Interviewer: The target is a ParB/Sulfiredoxin domain-containing protein from Chryseobacterium, and the binder is a nanobody.

Target sequence: MKKTSSIFKKNPEKHDYPAAKDYLELIYDEQKTAGIIKKLTEATTIYKKCKDVFRASELPLLPRENKYVQEDLQKIKKEIKISPILLVRGNNKLIIADGYHRMCASYHLNEDLELPCRLV

Starting nanobody: QVQLQESGGGLVQPGGSLRLSCAASGRTISDLVASWFRQAPGKEREFVATALWSSSSTFYADSVQGRFTVSRDNAKNTVYLQMNSLKPEDTAVYYCAIKDLSGPSPDYDYWGQGTQVTVSS

What is the site like?

Designer: A helical surface offers hydrophobic Leu73, Ile76 and Leu109, alongside Gln70, Gln74 and Lys77. Loops add charged Arg64, Glu65 and Glu79, and the target's N-terminal segment also takes part. Residues are numbered sequentially along each chain, not by an antibody scheme. All the structures and outcomes here are computed, and none is measured.

Interviewer: The first variant has arginine in place of both Ser56 and Ser105, phenylalanine in place of Ser102 and tryptophan in place of Tyr108. How does it fare?

Designer: It is predicted to bind better and becomes the reference, the design on which new variants are built and against which they are judged. In CDR2, Arg56 turns a hydrogen bond with target Glu79 into a salt bridge. In CDR3, Ser102 only grazes target Gln70, whereas Phe102 lies against Gln70, Leu73, Gln74 and Lys77. Trp108 rests on target Arg64, which Arg105 merely brushes. Binder Lys99 no longer crowds that arginine's like charge, though binder Asp107 loses its backbone hydrogen bond to it. This variant alone cannot divide the credit.

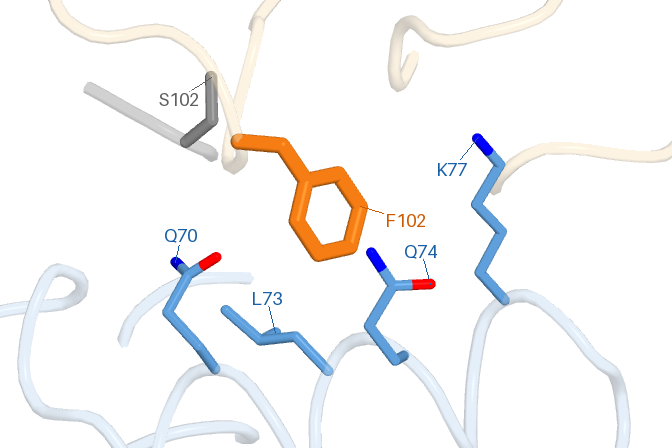
Phenylalanine in place of Ser102 beside target Gln70, Leu73, Gln74 and Lys77, with the old side chain gray, the new one orange and target residues blue. In every panel, a dashed line is a polar contact in that particular model; the text counts only contacts that most of the models share.

Interviewer: What about alanine in place of Trp53, glycine in place of Arg56 and proline in place of Arg105?

Designer: Predicted affinity falls sharply, so the reference stands. There, Trp53 covers target Ile76, Lys77 and Leu109, and Arg56 pairs with Glu79. The variant has no reliable predicted placement. Removing those large side chains is a plausible cause, but proline may also distort CDR3.

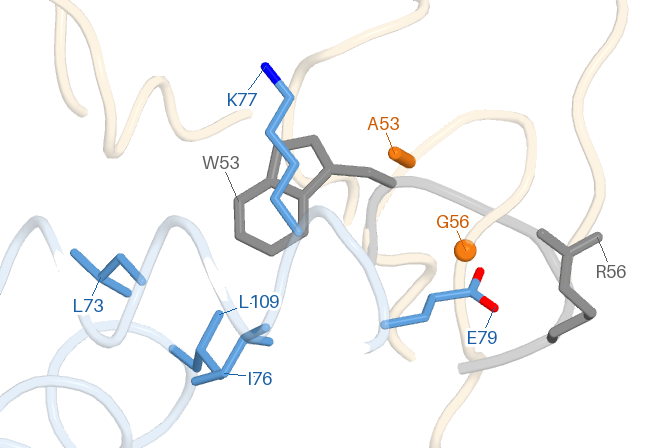
Alanine in place of Trp53 and glycine in place of Arg56, with target Ile76, Lys77, Glu79 and Leu109.

Interviewer: And alanine in place of Leu32, serine in place of Arg105 and leucine in place of the binder's Asp109?

Designer: This is expected to be a stronger binder, and all three carry forward. Ser105 hydrogen-bonds to target Arg64 and Glu65, where arginine makes only marginal contact. A small, neutral hydroxyl probably suits these oppositely charged neighbours. Binder positions 32 and 109 have no lasting target contact before or after, so their share is unclear.

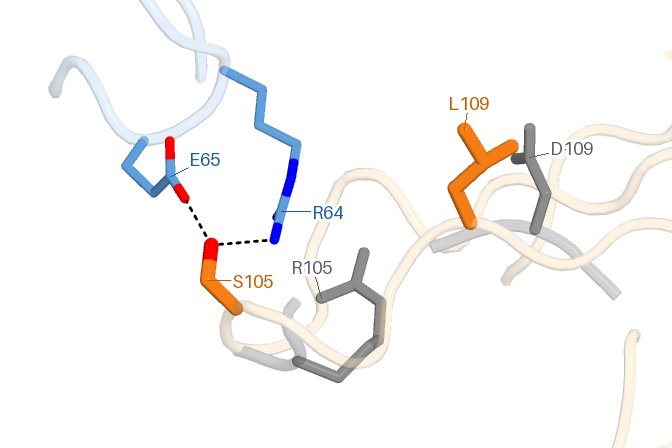
Serine in place of Arg105 and leucine in place of binder Asp109, with target Arg64 and Glu65.

Interviewer: What does serine in place of Phe102 do alone?

Designer: It is predicted to weaken binding greatly and is not kept. The ring that spans target Gln70, Leu73, Gln74 and Lys77 is gone, and the complex becomes too uncertain to describe. As a lone replacement, this suggests that hydrophobic bulk here helps anchor CDR3.

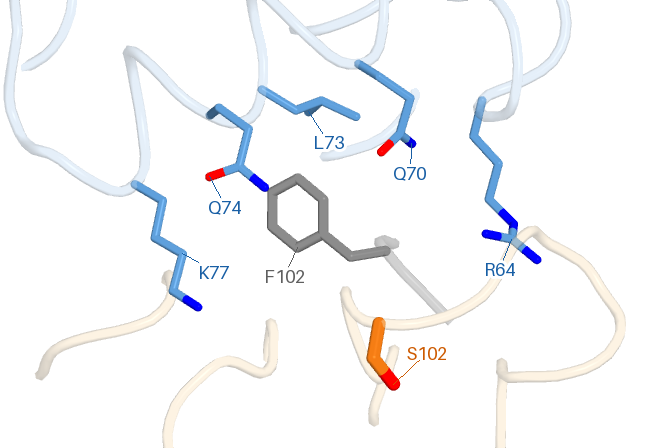
Serine in place of Phe102, laid onto the reference pose, with target Gln70, Leu73, Gln74 and Lys77.

Interviewer: Suppose serine goes in place of both Arg56 and Phe102, with aspartate in place of Trp108 and tyrosine in place of binder Leu109.

Designer: The combination is computed to be highly unfavorable, leaving the reference unchanged. The salt bridge to target Glu79 reverts to a hydrogen bond, and Ser102 scarcely reaches target Gln70. Asp108 only skims target Arg64 despite its opposite charge, and binder Ser105 loses its hydrogen bond to that arginine. Tyr109 adds just a faint contact with target Leu109. Lost packing is probably much of the cost.

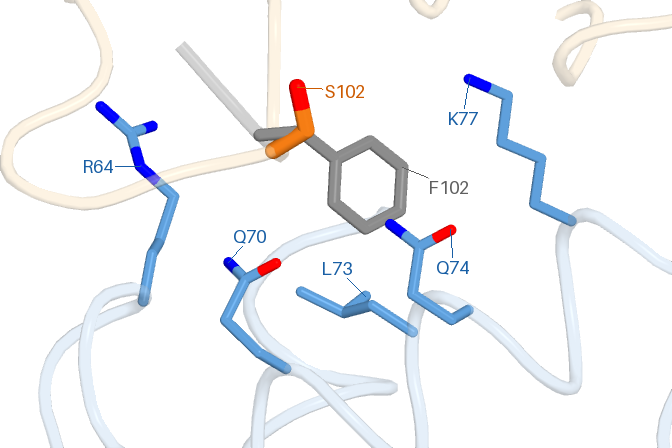
Serine in place of Phe102, with target Arg64, Gln70, Leu73, Gln74 and Lys77.

Interviewer: How about serine in place of Arg56, isoleucine in place of Lys99 and tyrosine in place of Trp108?

Designer: That variant is predicted to bind far worse and is dropped. In the reference, Arg56 pairs with target Glu79, Lys99 hydrogen-bonds to the backbone of target His108, and Trp108 leans on target Arg64. Isoleucine's side chain cannot donate lysine's hydrogen bond, but no trustworthy complex emerges, and no single replacement can be blamed.

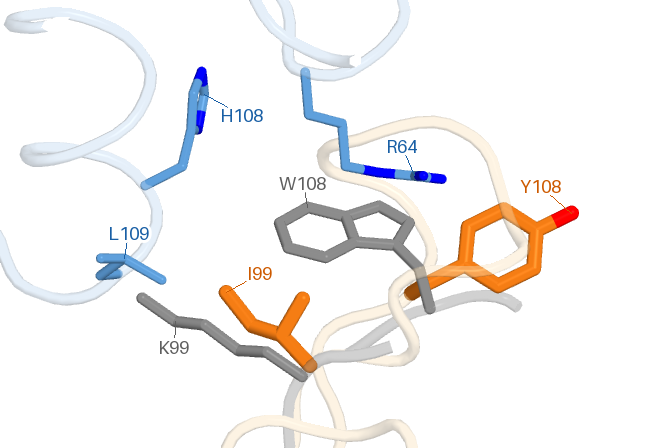
Isoleucine in place of Lys99 and tyrosine in place of Trp108, laid onto the reference pose, with target Arg64, His108 and Leu109.

Interviewer: What happens with glycine in place of Ser55?

Designer: Predicted affinity rises, making this the new reference. Neither residue stays in contact with the target. Elsewhere, binder Ser57 gains a hydrogen bond to target Ser6, and binder Asp62 gains a salt bridge to target Lys2. Glycine allows backbone angles that other residues disfavor, so it may let CDR2 settle against the target's N-terminal segment.

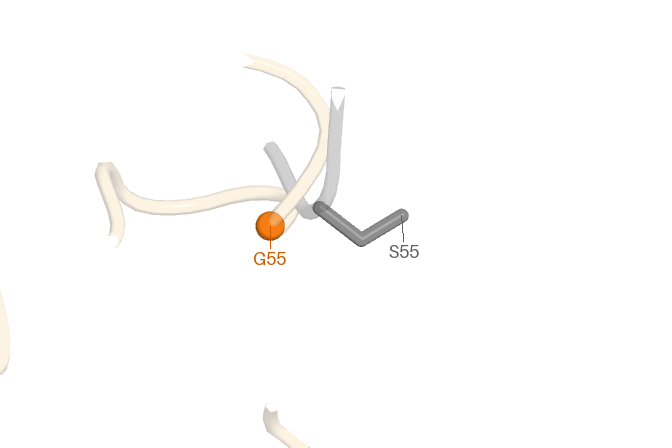
Glycine in place of Ser55, with no target residue near enough to draw.

Interviewer: Take isoleucine in place of Phe102, tyrosine in place of Trp108 and aspartate in place of binder Leu109.

Designer: This is expected to be a much weaker binder, and the reference holds. Ile102 keeps only target Gln70 among the ring's partners. Tyr108 trades packing against target Arg64 for a hydrogen bond to the backbone of target Leu109, while Asp109 forms a salt bridge with Arg64. Other CDR3 residues gain contacts too, but binder Leu101 loses its backbone bond to Arg64 and its packing against target His108 and Leu109. The loop seems to rearrange, with new polar contacts failing to repay the lost packing.

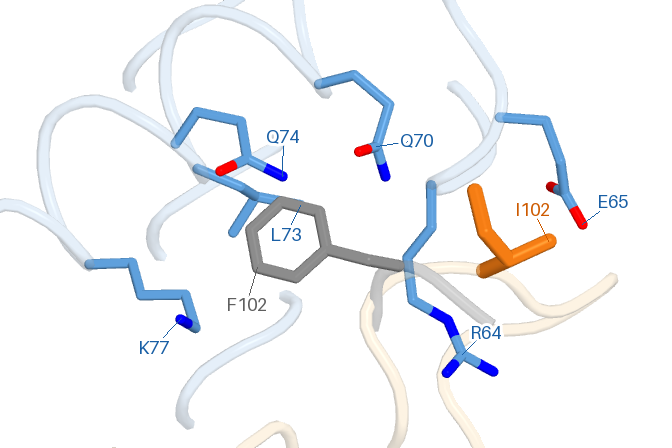
Isoleucine in place of Phe102, with target Arg64, Glu65, Gln70, Leu73, Gln74 and Lys77.

Interviewer: And valine in place of Leu52?

Designer: It is predicted to weaken binding, so leucine stays. Leu52 reaches target Leu109, whereas valine has no consistent target contact. Both are hydrophobic, but valine is a carbon smaller and apparently too short.

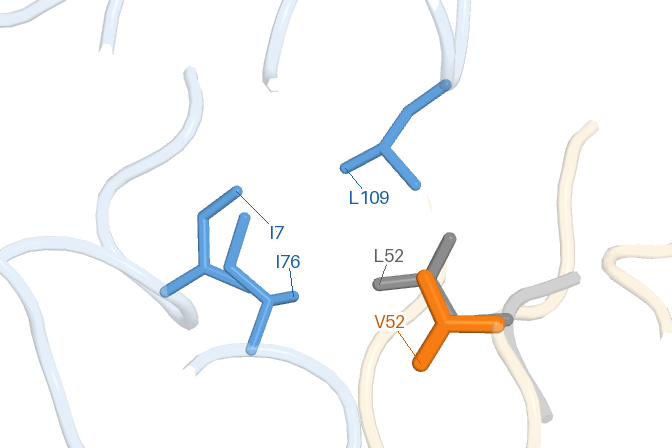
Valine in place of Leu52, with target Ile7, Ile76 and Leu109.

Interviewer: What about isoleucine in place of Phe102 by itself?

Designer: Predicted affinity is about the same, and the reference keeps phenylalanine. Ile102 misses target Gln70 but sits against Leu73, Gln74 and Lys77. Binder Ser105 exchanges its hydrogen bonds with target Arg64 and Glu65 for a backbone bond to Arg64. The earlier loss with isoleucine therefore seems to depend on the accompanying replacements at binder positions 108 and 109.

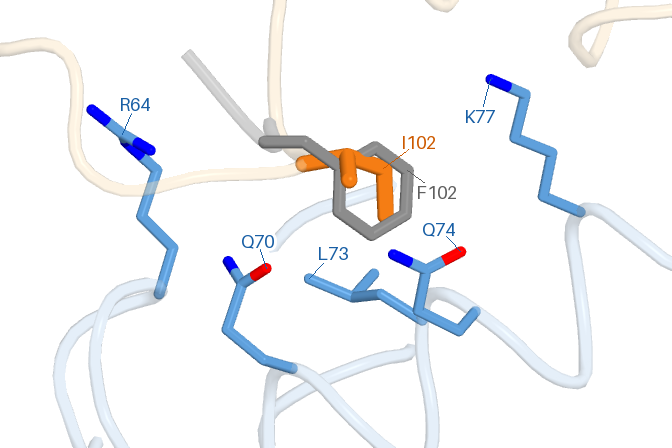
Isoleucine in place of Phe102, with target Arg64, Gln70, Leu73, Gln74 and Lys77.

Interviewer: In CDR2, consider serine in place of Thr50, tyrosine in place of Ser57, valine in place of Thr58 and lysine in place of Phe59.

Designer: Predicted affinity falls steeply, and none is retained. In the reference, Thr50 and Ser57 hydrogen-bond to target Asn110 and Ser6 respectively, Thr58 brushes target Met1, and Phe59 covers target Thr4 and Leu113. The variant cannot be placed with confidence. A charge replacing the ring, or extra bulk at position 57, might disturb this patch.

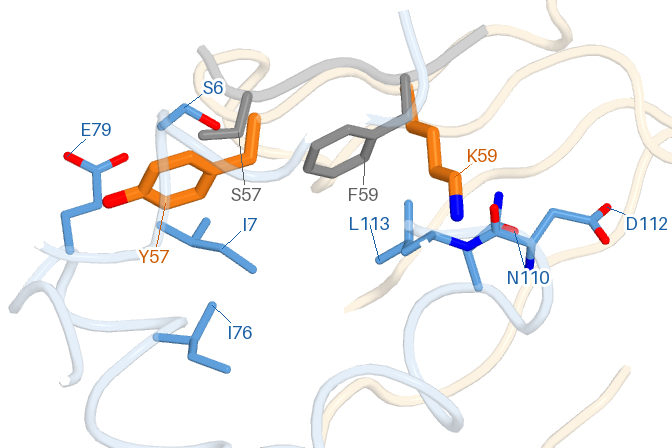
Lysine in place of Phe59 and tyrosine in place of Ser57, with target Ser6, Ile7, Asn110 and Leu113.

Interviewer: What follows from isoleucine in place of Asp31, alanine in place of Thr58, serine in place of Asp100 and leucine in place of Phe102?

Designer: The set is computed to be strongly unfavorable and is discarded. It yields no dependable structure of the complex. Isoleucine cannot keep Asp31's salt bridge to target Lys77, which is a possible cause. Phe102 also meets that lysine in the reference, while Thr58 and Asp100 hardly touch the target, though they could shape their loops.

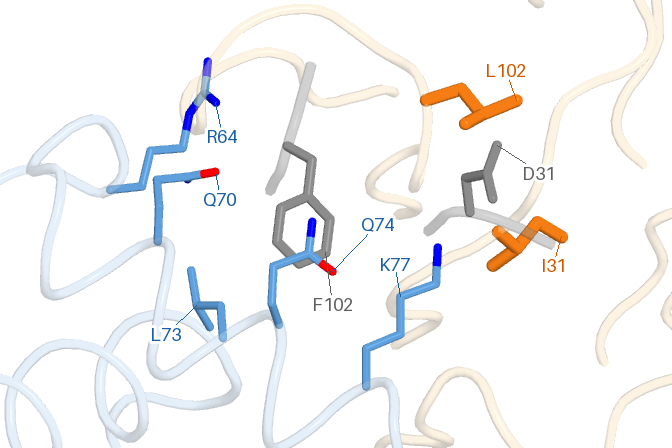
Leucine in place of Phe102 and isoleucine in place of Asp31, laid onto the reference pose, with target Gln70, Leu73, Gln74 and Lys77.

Interviewer: And only leucine in place of Phe102?

Designer: Predicted binding is essentially unchanged, and the reference stays. Like isoleucine, leucine contacts target Leu73, Gln74 and Lys77 without Gln70, and binder Ser105 again switches to a backbone bond with target Arg64. An aromatic ring thus seems optional here, and leucine alone does not explain the previous variant.

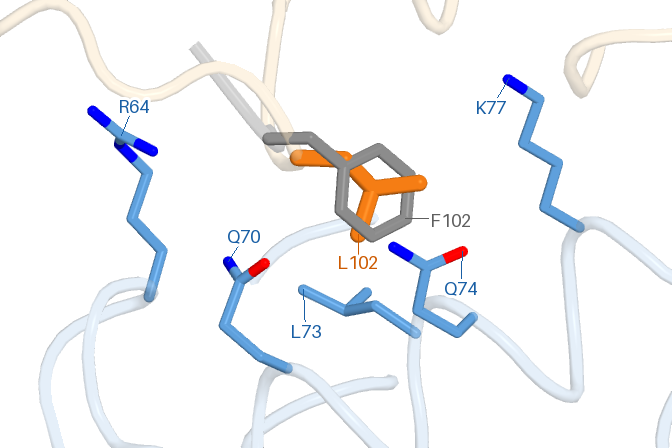
Leucine in place of Phe102, with target Arg64, Gln70, Leu73, Gln74 and Lys77.

Interviewer: How do asparagine in place of Ser57, serine in place of Phe59 and leucine in place of Pro104 fare?

Designer: The variant is predicted to bind worse and is set aside. Asn57 keeps the hydrogen bond to target Ser6 and adds contact with Ile7. Ser59, however, only grazes target Asn110 and Leu113, giving up the ring's packing, and Leu104 loses proline's faint contact with target Arg64. Binder Phe47, Thr50 and Gln65 also lose interactions, though Asp62 and Ser105 gain some. The missing ring may loosen this side of the interface, but its effect is not isolated.

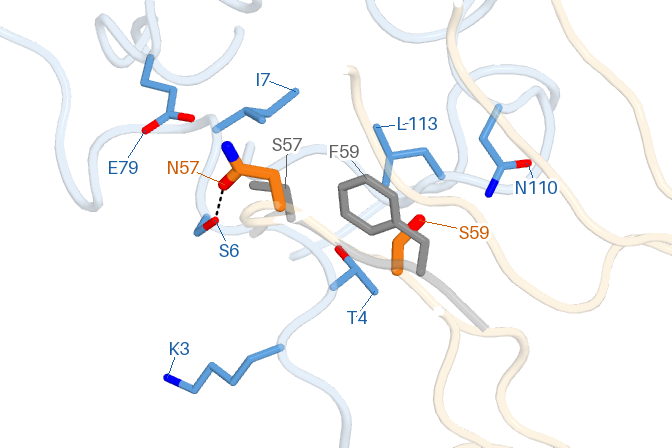
Serine in place of Phe59 and asparagine in place of Ser57, with target Thr4, Ser6, Ile7, Asn110 and Leu113.

Interviewer: What about leucine in place of Arg56, isoleucine in place of Leu101, methionine in place of Gly103 and arginine in place of Ser105?

Designer: Together they are predicted to weaken binding, so the reference remains. Leu56 cannot form the salt bridge to target Glu79. Ile101 lies against target Arg64, Leu73 and Leu109 but loses His108 and the backbone bond to Gln70. Met103 preserves the backbone bond to target Arg64, while Arg105 replaces serine's hydrogen bonds with a positive charge near that arginine. Poorer charge matching probably contributes.

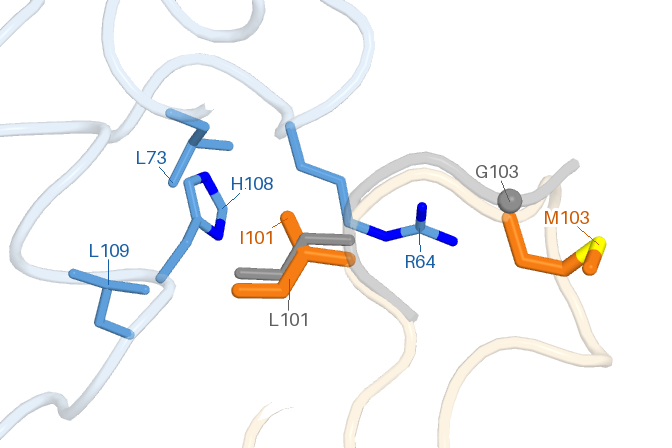
Isoleucine in place of Leu101 and methionine in place of Gly103, with target Arg64, Leu73, His108 and Leu109.

Interviewer: And lysine in place of Arg56, glutamate in place of Ser57 and aspartate in place of Ser105?

Designer: Predicted affinity falls, and these are not adopted. Lys56 maintains the salt bridge to target Glu79. Glu57 touches target Ile7 but loses the bond to Ser6 and sits near Glu79. Asp105 pairs with target Arg64 yet lies close to Glu65. Each new acid thus has an acidic neighbour, which may repel it. Binder Asp62 also loses its salt bridge to target Lys2.

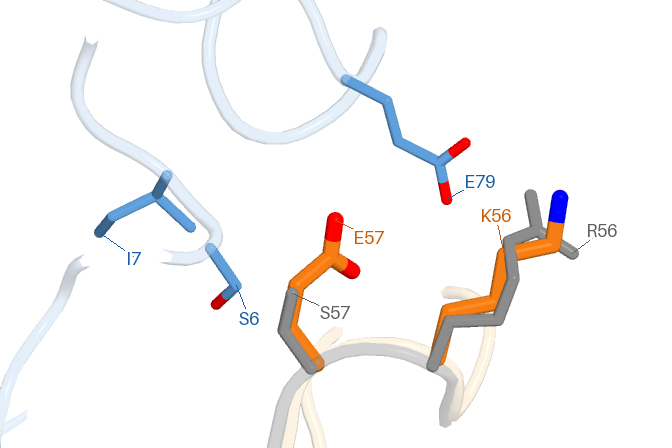
Glutamate in place of Ser57 and lysine in place of Arg56, with target Ser6, Ile7 and Glu79.

Interviewer: Which design comes out best overall?

Designer: The reference that gains glycine in place of Ser55, which is predicted to bind far better than the start. It also carries alanine in place of Leu32, arginine in place of Ser56, phenylalanine in place of Ser102, tryptophan in place of Tyr108 and leucine in place of Asp109. Its interface is modelled with confidence.

Final sequence: QVQLQESGGGLVQPGGSLRLSCAASGRTISDAVASWFRQAPGKEREFVATALWSGRSTFYADSVQGRFTVSRDNAKNTVYLQMNSLKPEDTAVYYCAIKDLFGPSPDWLYWGQGTQVTVSS

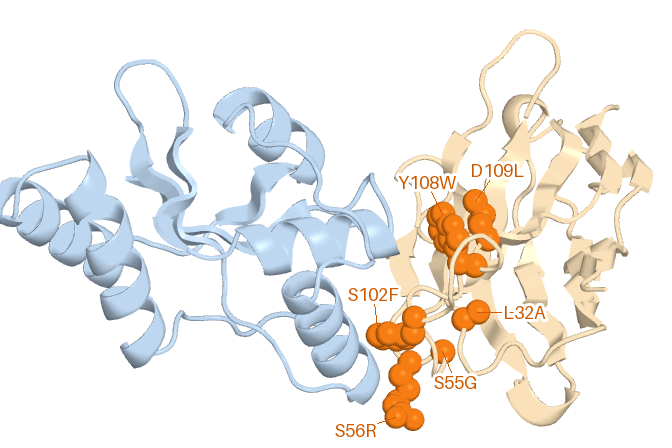
The whole final complex, with the target pale blue, the binder pale orange and side chains that differ from the start as orange spheres.

Interviewer: So what does this target want from a binder?

Designer: The predictions favor hydrophobic cover over its helices. The clearest evidence comes from single replacements: phenylalanine, isoleucine or leucine at binder position 102, leucine's reach at 52, and glycine at 55, which seems to act indirectly. The modelled contacts and combined replacements also support large nonpolar side chains at binder Trp53, Phe59, Leu101 and Trp108.

Around them, the predictions favor matched polar partners: binder Asp31 for target Lys77, a positive residue at 56 for target Glu79, Lys99 for the backbone of target His108, and small, neutral hydrogen-bonding residues at binder positions 57 and 105. They argue against shrinking the hydrophobic anchors, giving up packing to gain a salt bridge, and adding a charge where the target has a like charge nearby.